# Design review: a minibinder against a HEPN domain protein

The target was the pEK499-p136 HEPN domain-containing protein from Bacteroidota, possibly a single domain of it.

Target sequence: MKLDKKVNEMKDDSDFLVEWAVWGDLQSKSDLELILLRGHILIDKVLFIALNRKRFQNCDTFSFHSKVKAIETTMFFDKEKHEFIYMPLHELNNLRNKLAHEIDFTFRNGEFEKWSIKILKNLDGTKYTKFTRRTKIINSFSFLAKAILDLS

Starting binder: MNLFDVLFQLIFFAQTADEEARKELKEAIKSIKKEAREFLDDPDADPDDIRKLGQKQVERLEKVQEKLKQ

Computed backbone of the complex, before any changes:
Amino acid sequence: MKLDKKVNEMKDDSDFLVEWAVWGDLQSKSDLELILLRGHILIDKVLFIALNRKRFQNCDTFSFHSKVKAIETTMFFDKEKHEFIYMPLHELNNLRNKLAHEIDFTFRNGEFEKWSIKILKNLDGTKYTKFTRRTKIINSFSFLAKAILDLS
Amino acid sequence: MNLFDVLFQLIFFAQTADEEARKELKEAIKSIKKEAREFLDDPDADPDDIRKLGQKQVERLEKVQEKLKQ
């Protein structure tokens, strides 16, 4: 028990800083398109950190989708129990792909905000009800990063 | 380079670094965490200062990174 806590001591400090850095990076972005594109890159890198901790070889060549699948099989043994993490990861990837491939893609249907509300509801409770749309989305990225790192 | 990118690189340096290098990295990470928490806990913190704090943190980590490469 106590030896495991000492082995994890640097992990907790670095995980907090990763969460802080995701939040700070996205706070600097001027619009939701940039937040989606950059946030997807940041989460991809967080997934890589988690897979590397689980000793996955060559996971730097995995697509975002493949990284999520690898985490599902490695860290989420009960898929129903952890659906609130891996489903938002798949949804994020779908949103980013729509932005990249659909000429008429728009945030007006509220899909990106709905994605964030699902995450905040499960990871932050009711505090998000006073957040702006942009704040909900940015906080969702940092909470999702924290959730991934906590299970790694 | 921004804080996430520098931090990402240093996490992987720590995996192969010797004990002295890992100790220096650990001390820098702890110091930066303390600064981030103090900023978050300060009700008078100016939002403009978050960018300056982030740049200061990047500069500190880059110095550690350069020292470890020597």

All structures and changes in binding described here were computed by a model, not measured.

## 1. F8L+K33D

The first candidate combined F8L in binder helix 1 with K33D in helix 2, and its predicted affinity was lower than that of its parent, the starting design. F8 had rested against target K45, F48 and I49, whereas leucine reached only I49. D33 stayed beside target F16 but lost the salt bridge to target D13, putting like charges close together. Binder N2 and D5 also lost their polar links to target D25 and R38. Either replacement could have been responsible, and neither was kept.

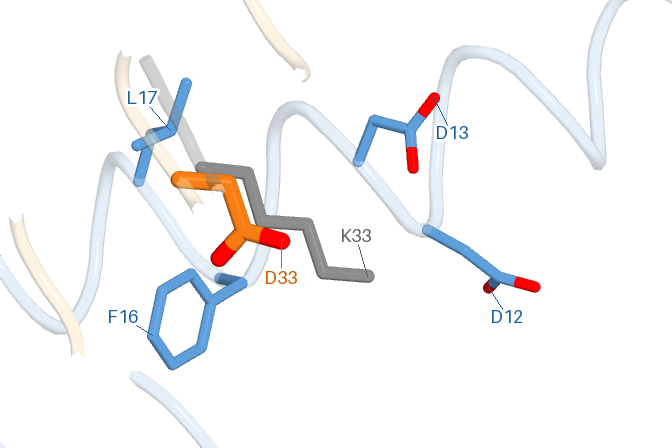
K33D near target D13 and F16, with the old side chain in gray, the new one in orange and target residues in blue. Dashes in these pictures mark polar contacts in a single prediction; the text counts only contacts that most of the models share.

## 2. F8Q+K26Q

With F8Q+K26Q, predicted affinity was lower than the parent's. Glutamine at binder position 8 retained target I49 but gave up K45 and F48. In helix 2, K26 had formed a salt bridge with target E9 and leaned on M10, both of which neutral Q26 only grazed. The loss of aromatic packing and of a charge pair may both have contributed.

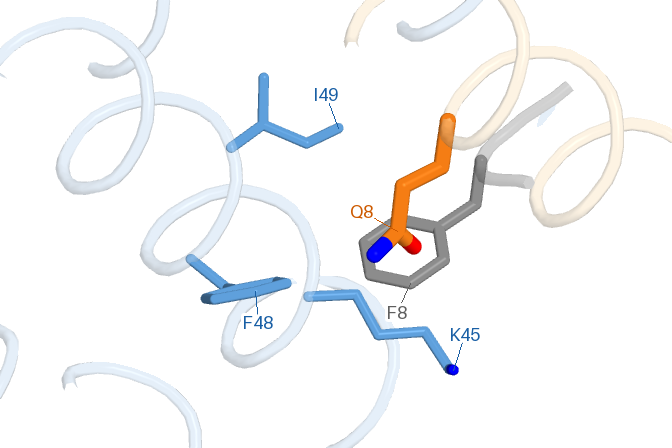
F8Q beside target K45, F48 and I49.

## 3. F4N+K30Q

F4N+K30Q gave a far lower predicted affinity. In the parent, F4 of helix 1 sat in a largely hydrophobic pocket lined by target V18, A21, V22, L42, K45 and V46, while K30 of helix 2 merely brushed target D13. The candidate could not be placed reliably on the target, so its contacts were unknown. Putting a small polar amide in that pocket seemed the likelier cause.

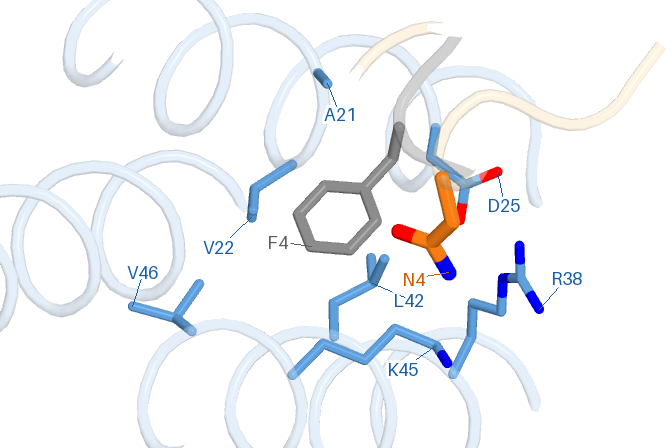
F4N among target A21, V22, L42, K45 and V46.

## 4. F8L+K30R

Pairing F8L with K30R lowered predicted affinity. L8 again touched only target I49, and R30 remained as marginal to target D13 as lysine had been. Binder D5 switched its salt bridge from target R38 to K45, and binder N2 lost its hydrogen bond. Because K30R preserved the charge, suspicion fell mainly on the missing ring at position 8.

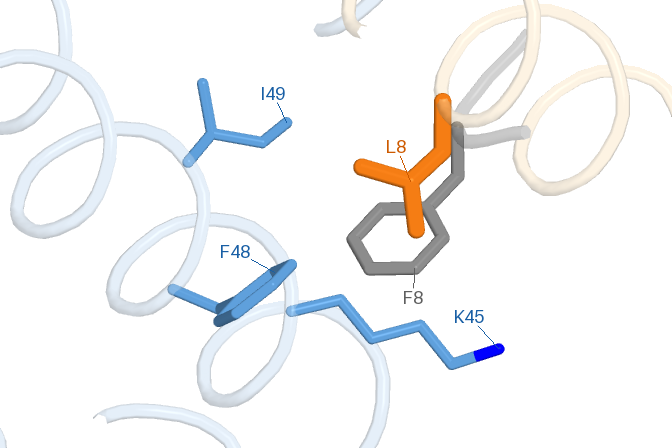
F8L with target K45, F48 and I49.

## 5. F4Y+R37W

Predicted affinity was much lower for F4Y+R37W, and the model found no dependable arrangement of the complex. Tyrosine added a hydroxyl to the ring that had filled the target pocket, where it may have lacked room or a hydrogen-bond partner. In helix 2, bulky tryptophan replaced an arginine that had lain against target F16. The two effects could not be separated.

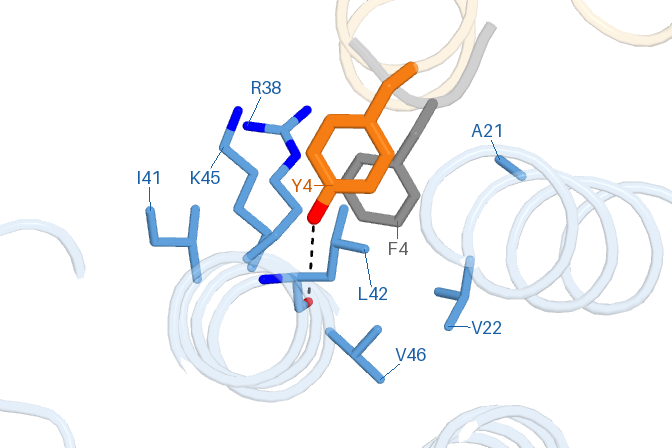
F4Y among target A21, V22, I41, L42 and V46.

## 6. N2P+Q15S

The N2P+Q15S candidate had a lower predicted affinity than the parent. N2, in the binder's opening loop, had hydrogen-bonded to target D25, and Q15 in helix 1 to target N52. Proline, with no side-chain donor, only skimmed target D25 and R38, while the shorter serine held no lasting contact. This suggested that at least one of the bonds was useful.

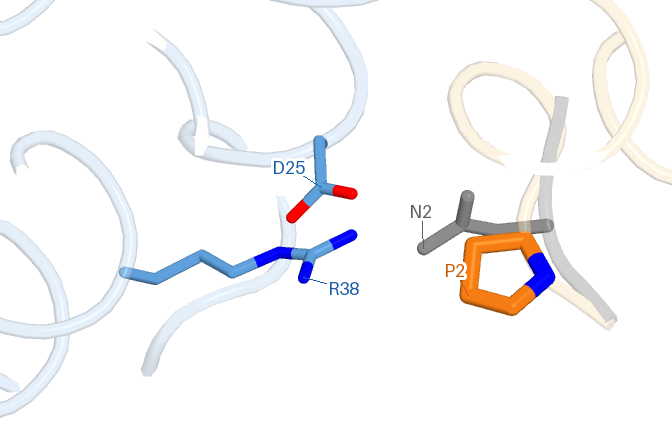
N2P near target D25 and R38.

## 7. F8M

On its own, F8M lowered predicted affinity. Methionine kept target I49 but lost K45 and F48, just as leucine and glutamine had, and the salt bridge from binder D5 to target R38 disappeared. Hydrophobicity alone therefore seemed insufficient at position 8. A broad, flat ring probably spanned target F48 and the aliphatic stem of K45 better than a flexible chain could.

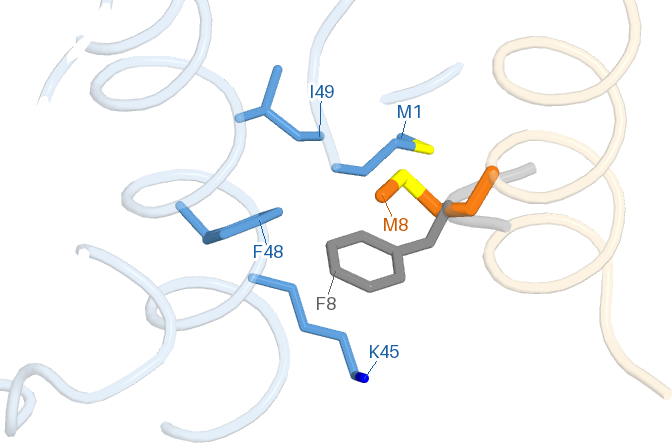
F8M alongside target K45, F48 and I49.

## 8. F12W

The single replacement F12W, in helix 1, left predicted affinity lower. F12 had contacted target F48, I49 and N52; tryptophan kept F48 and N52 but lost I49. The larger ring apparently fitted this patch less well, and a new salt bridge between binder D5 and target K45 did not compensate.

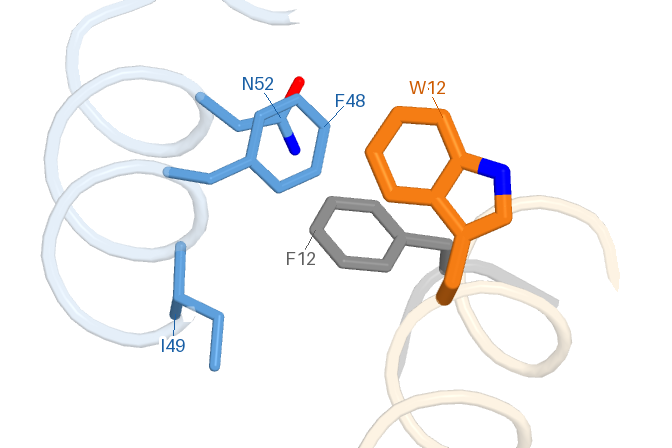
F12W beside target F48, I49 and N52.

## 9. L7N+K30N

For L7N+K30N, predicted affinity came out lower. L7 in helix 1 had covered target L17 and V18, while asparagine met only L17. Position 30 still hardly reached target D13, and the salt bridges from binder D5 and K26 were lost. A polar group facing an aliphatic surface was a plausible cause, though it was not tested alone.

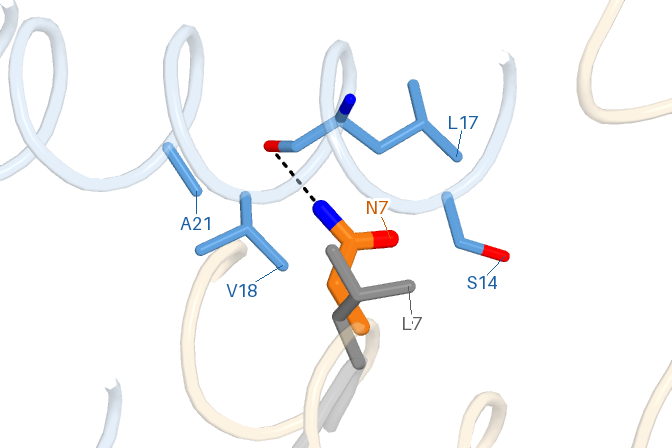
L7N with target S14, L17, V18 and A21.

## 10. N2I+K33R

Combining N2I and K33R resulted in lower predicted affinity. R33 preserved lysine's salt bridge to target D13 and its contact with F16. I2, however, lost the hydrogen bond to target D25 without finding another stable partner, and binder D5 parted from target R38. The contacts thus pointed more toward position 2, where a hydrocarbon could not satisfy the target's carboxylate.

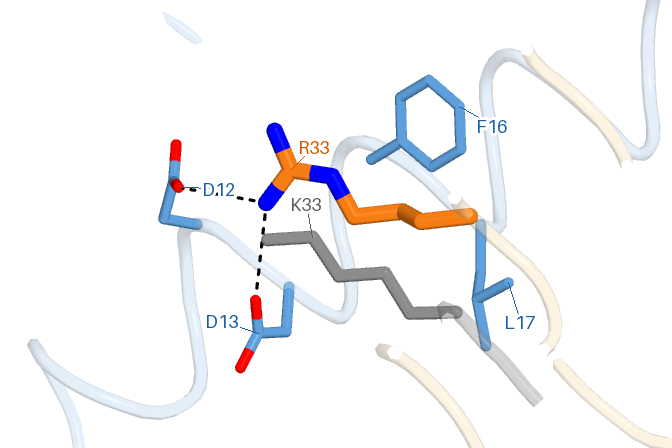
K33R near target D13 and F16.

## 11. F4L+L25K

With F4L+L25K, predicted affinity fell far below the parent's. Leucine at position 4 reached target L42 and K45 but no longer V18, A21, V22 or V46, apparently leaving the pocket underfilled. In helix 2, L25 had rested on target M10, whereas K25 made no consistent contact. Both replacements removed hydrophobic packing, and the starting design remained the parent.

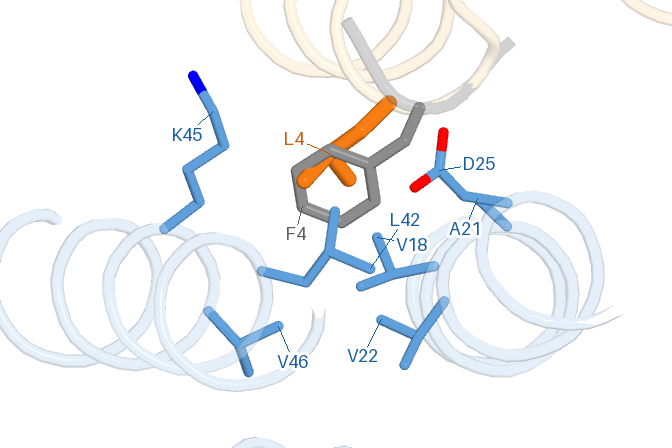
F4L among target V18, A21, V22, L42, K45 and V46.

## 12. I29Y

The single replacement I29Y, in helix 2, made predicted affinity far higher. Isoleucine had contacted target D13 and L17; tyrosine kept L17 and exchanged D13 for M10 and S14. Binder I11 also gained contact with target S14, and binder R22 with target M10. The longer aromatic side chain probably covered this stretch of target helix more fully and helped its neighbors settle. This candidate became the parent.

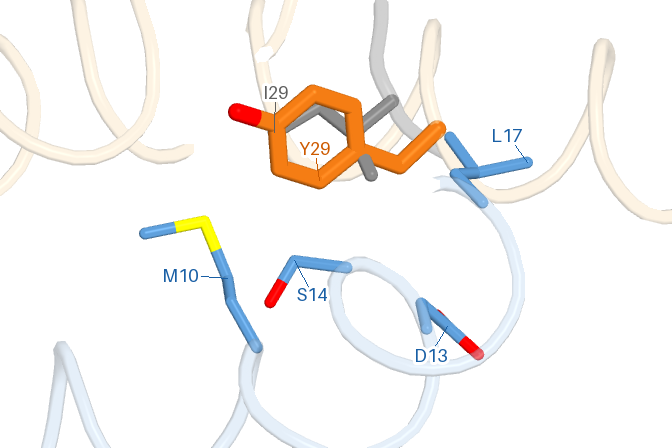
I29Y beside target M10, D13, S14 and L17.

## 13. Y29L+Q57N

Relative to the new parent, Y29L+Q57N had a far lower predicted affinity. Leucine touched the same target M10, S14 and L17 as tyrosine, so the partners at position 29 did not explain the drop. In helix 3, shortening Q57 to asparagine removed a hydrogen bond to target W20, which also lost contact with binder F39. A looser hold on W20, the smaller surface of leucine, or both could have mattered. Y29 and Q57 were retained.

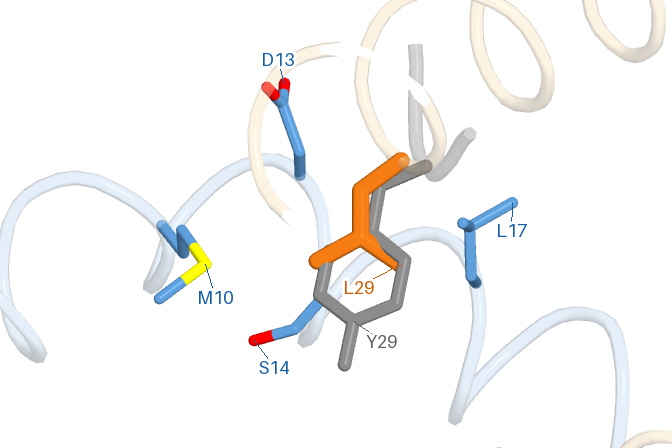
Y29L with target M10, D13, S14 and L17.

## 14. L3E+L53P

L3E+L53P sent predicted affinity far lower. In the parent, L3 of helix 1 had touched target A21, and L53 of helix 3 had touched target W20. No trustworthy bound structure emerged for comparison. Glutamate would have brought charge to a nonpolar patch, and proline may have disrupted helix 3.

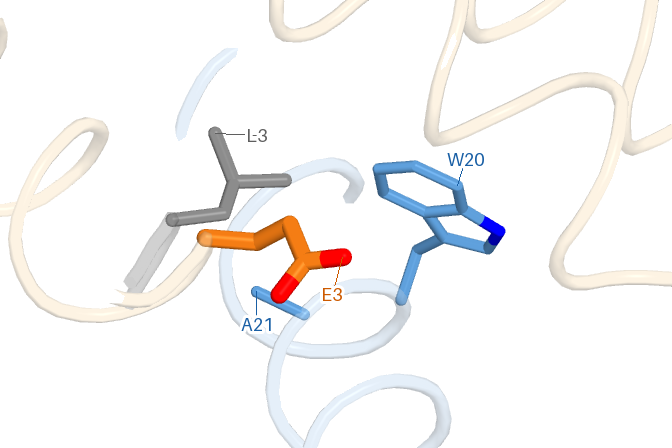
L3E near target W20 and A21.

## 15. L25I+A36V

Predicted affinity was higher with L25I+A36V, both in helix 2. V36 met target F16 and W20 as alanine had, but with more hydrophobic bulk, while I25 drew back to a glancing contact with target M10. Packing around target W20 shifted, with binder L3 and Q57 settling against it as F39 and L40 left, and L40 reached target Y128. A snugger fit from valine was a reasonable inference, but neither replacement was isolated. Both joined Y29 in the next parent.

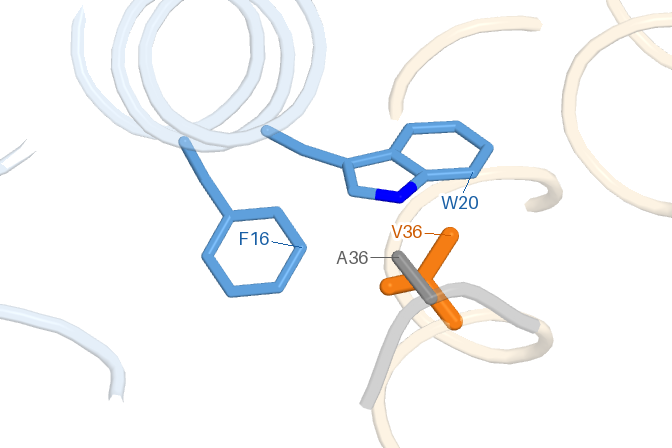
A36V beside target F16 and W20.

## 16. L3K+I32L

The L3K+I32L candidate showed lower predicted affinity. Lysine kept target A21 but lost W20, as did binder L53 and Q57, and binder L40 left target Y128. In helix 2, L32 contacted target L17 just as isoleucine had. The thinner packing around W20 seemed the likelier cost, and the parent was kept.

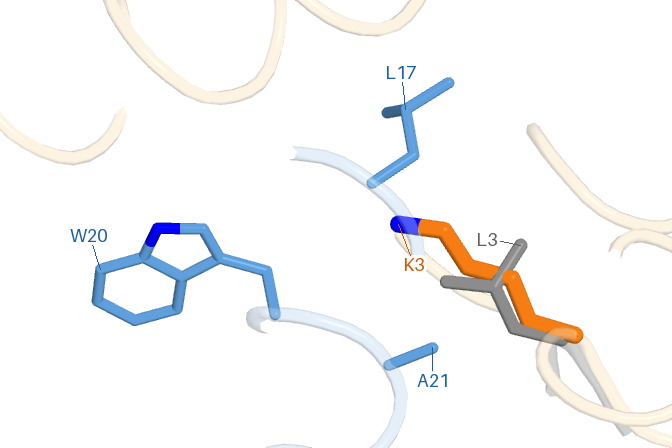
L3K with target L17, W20 and A21.

## 17. N2T

N2T left predicted affinity essentially unchanged. Threonine preserved asparagine's hydrogen bond to target D25 and also nestled against that residue, while binder D5 regained its salt bridge to target R38. A small hydrogen-bonding side chain appeared sufficient here, but the added contacts brought no clear benefit, and N2T was not carried forward.

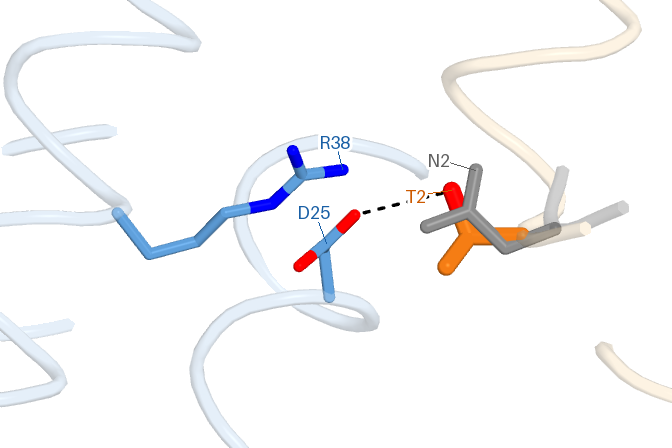
N2T near target D25 and R38.

## The final design and what the target favors

The best design was I29Y+L25I+A36V, with a confidently modelled interface and far higher predicted affinity than the start.

Final binder: MNLFDVLFQLIFFAQTADEEARKEIKEAYKSIKKEVREFLDDPDADPDDIRKLGQKQVERLEKVQEKLKQ

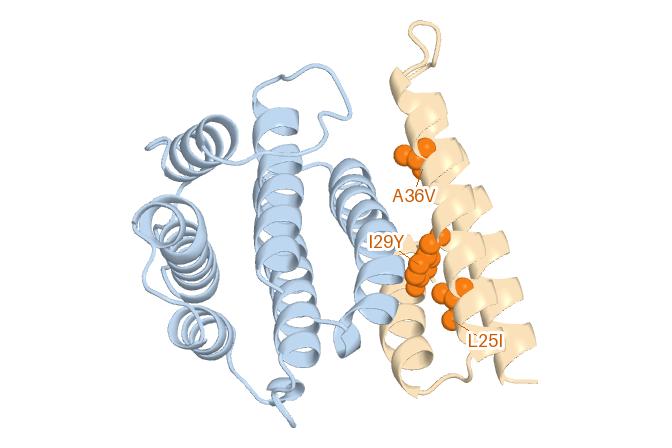
The final complex, with the target in pale blue, the binder in pale orange and the side chains changed from the start as orange spheres.

The predictions favored phenylalanines along binder helix 1: F4 in the pocket around target V22, L42 and V46, and F8 and F12 over target F48 and I49. Single replacements supported F8 over methionine and F12 over tryptophan. Every candidate that altered F4 had far lower predicted affinity, although each carried a second replacement.

On helix 2, the clearest preference was for tyrosine at position 29, facing target M10, S14 and L17. Paired replacements gave more tentative support to V36 with I25, and to uncharged, hydrophobic side chains at binder positions 3 and 7. Among polar contacts, the predictions leaned toward asparagine or threonine at position 2 for target D25, glutamines at 15 and 57 for target N52 and W20, and positive charges at 26 and 33 for target E9 and D13. They argued against resizing the helix 1 rings, placing polar or charged groups on the target's hydrophobic patches, and introducing proline into helix 3.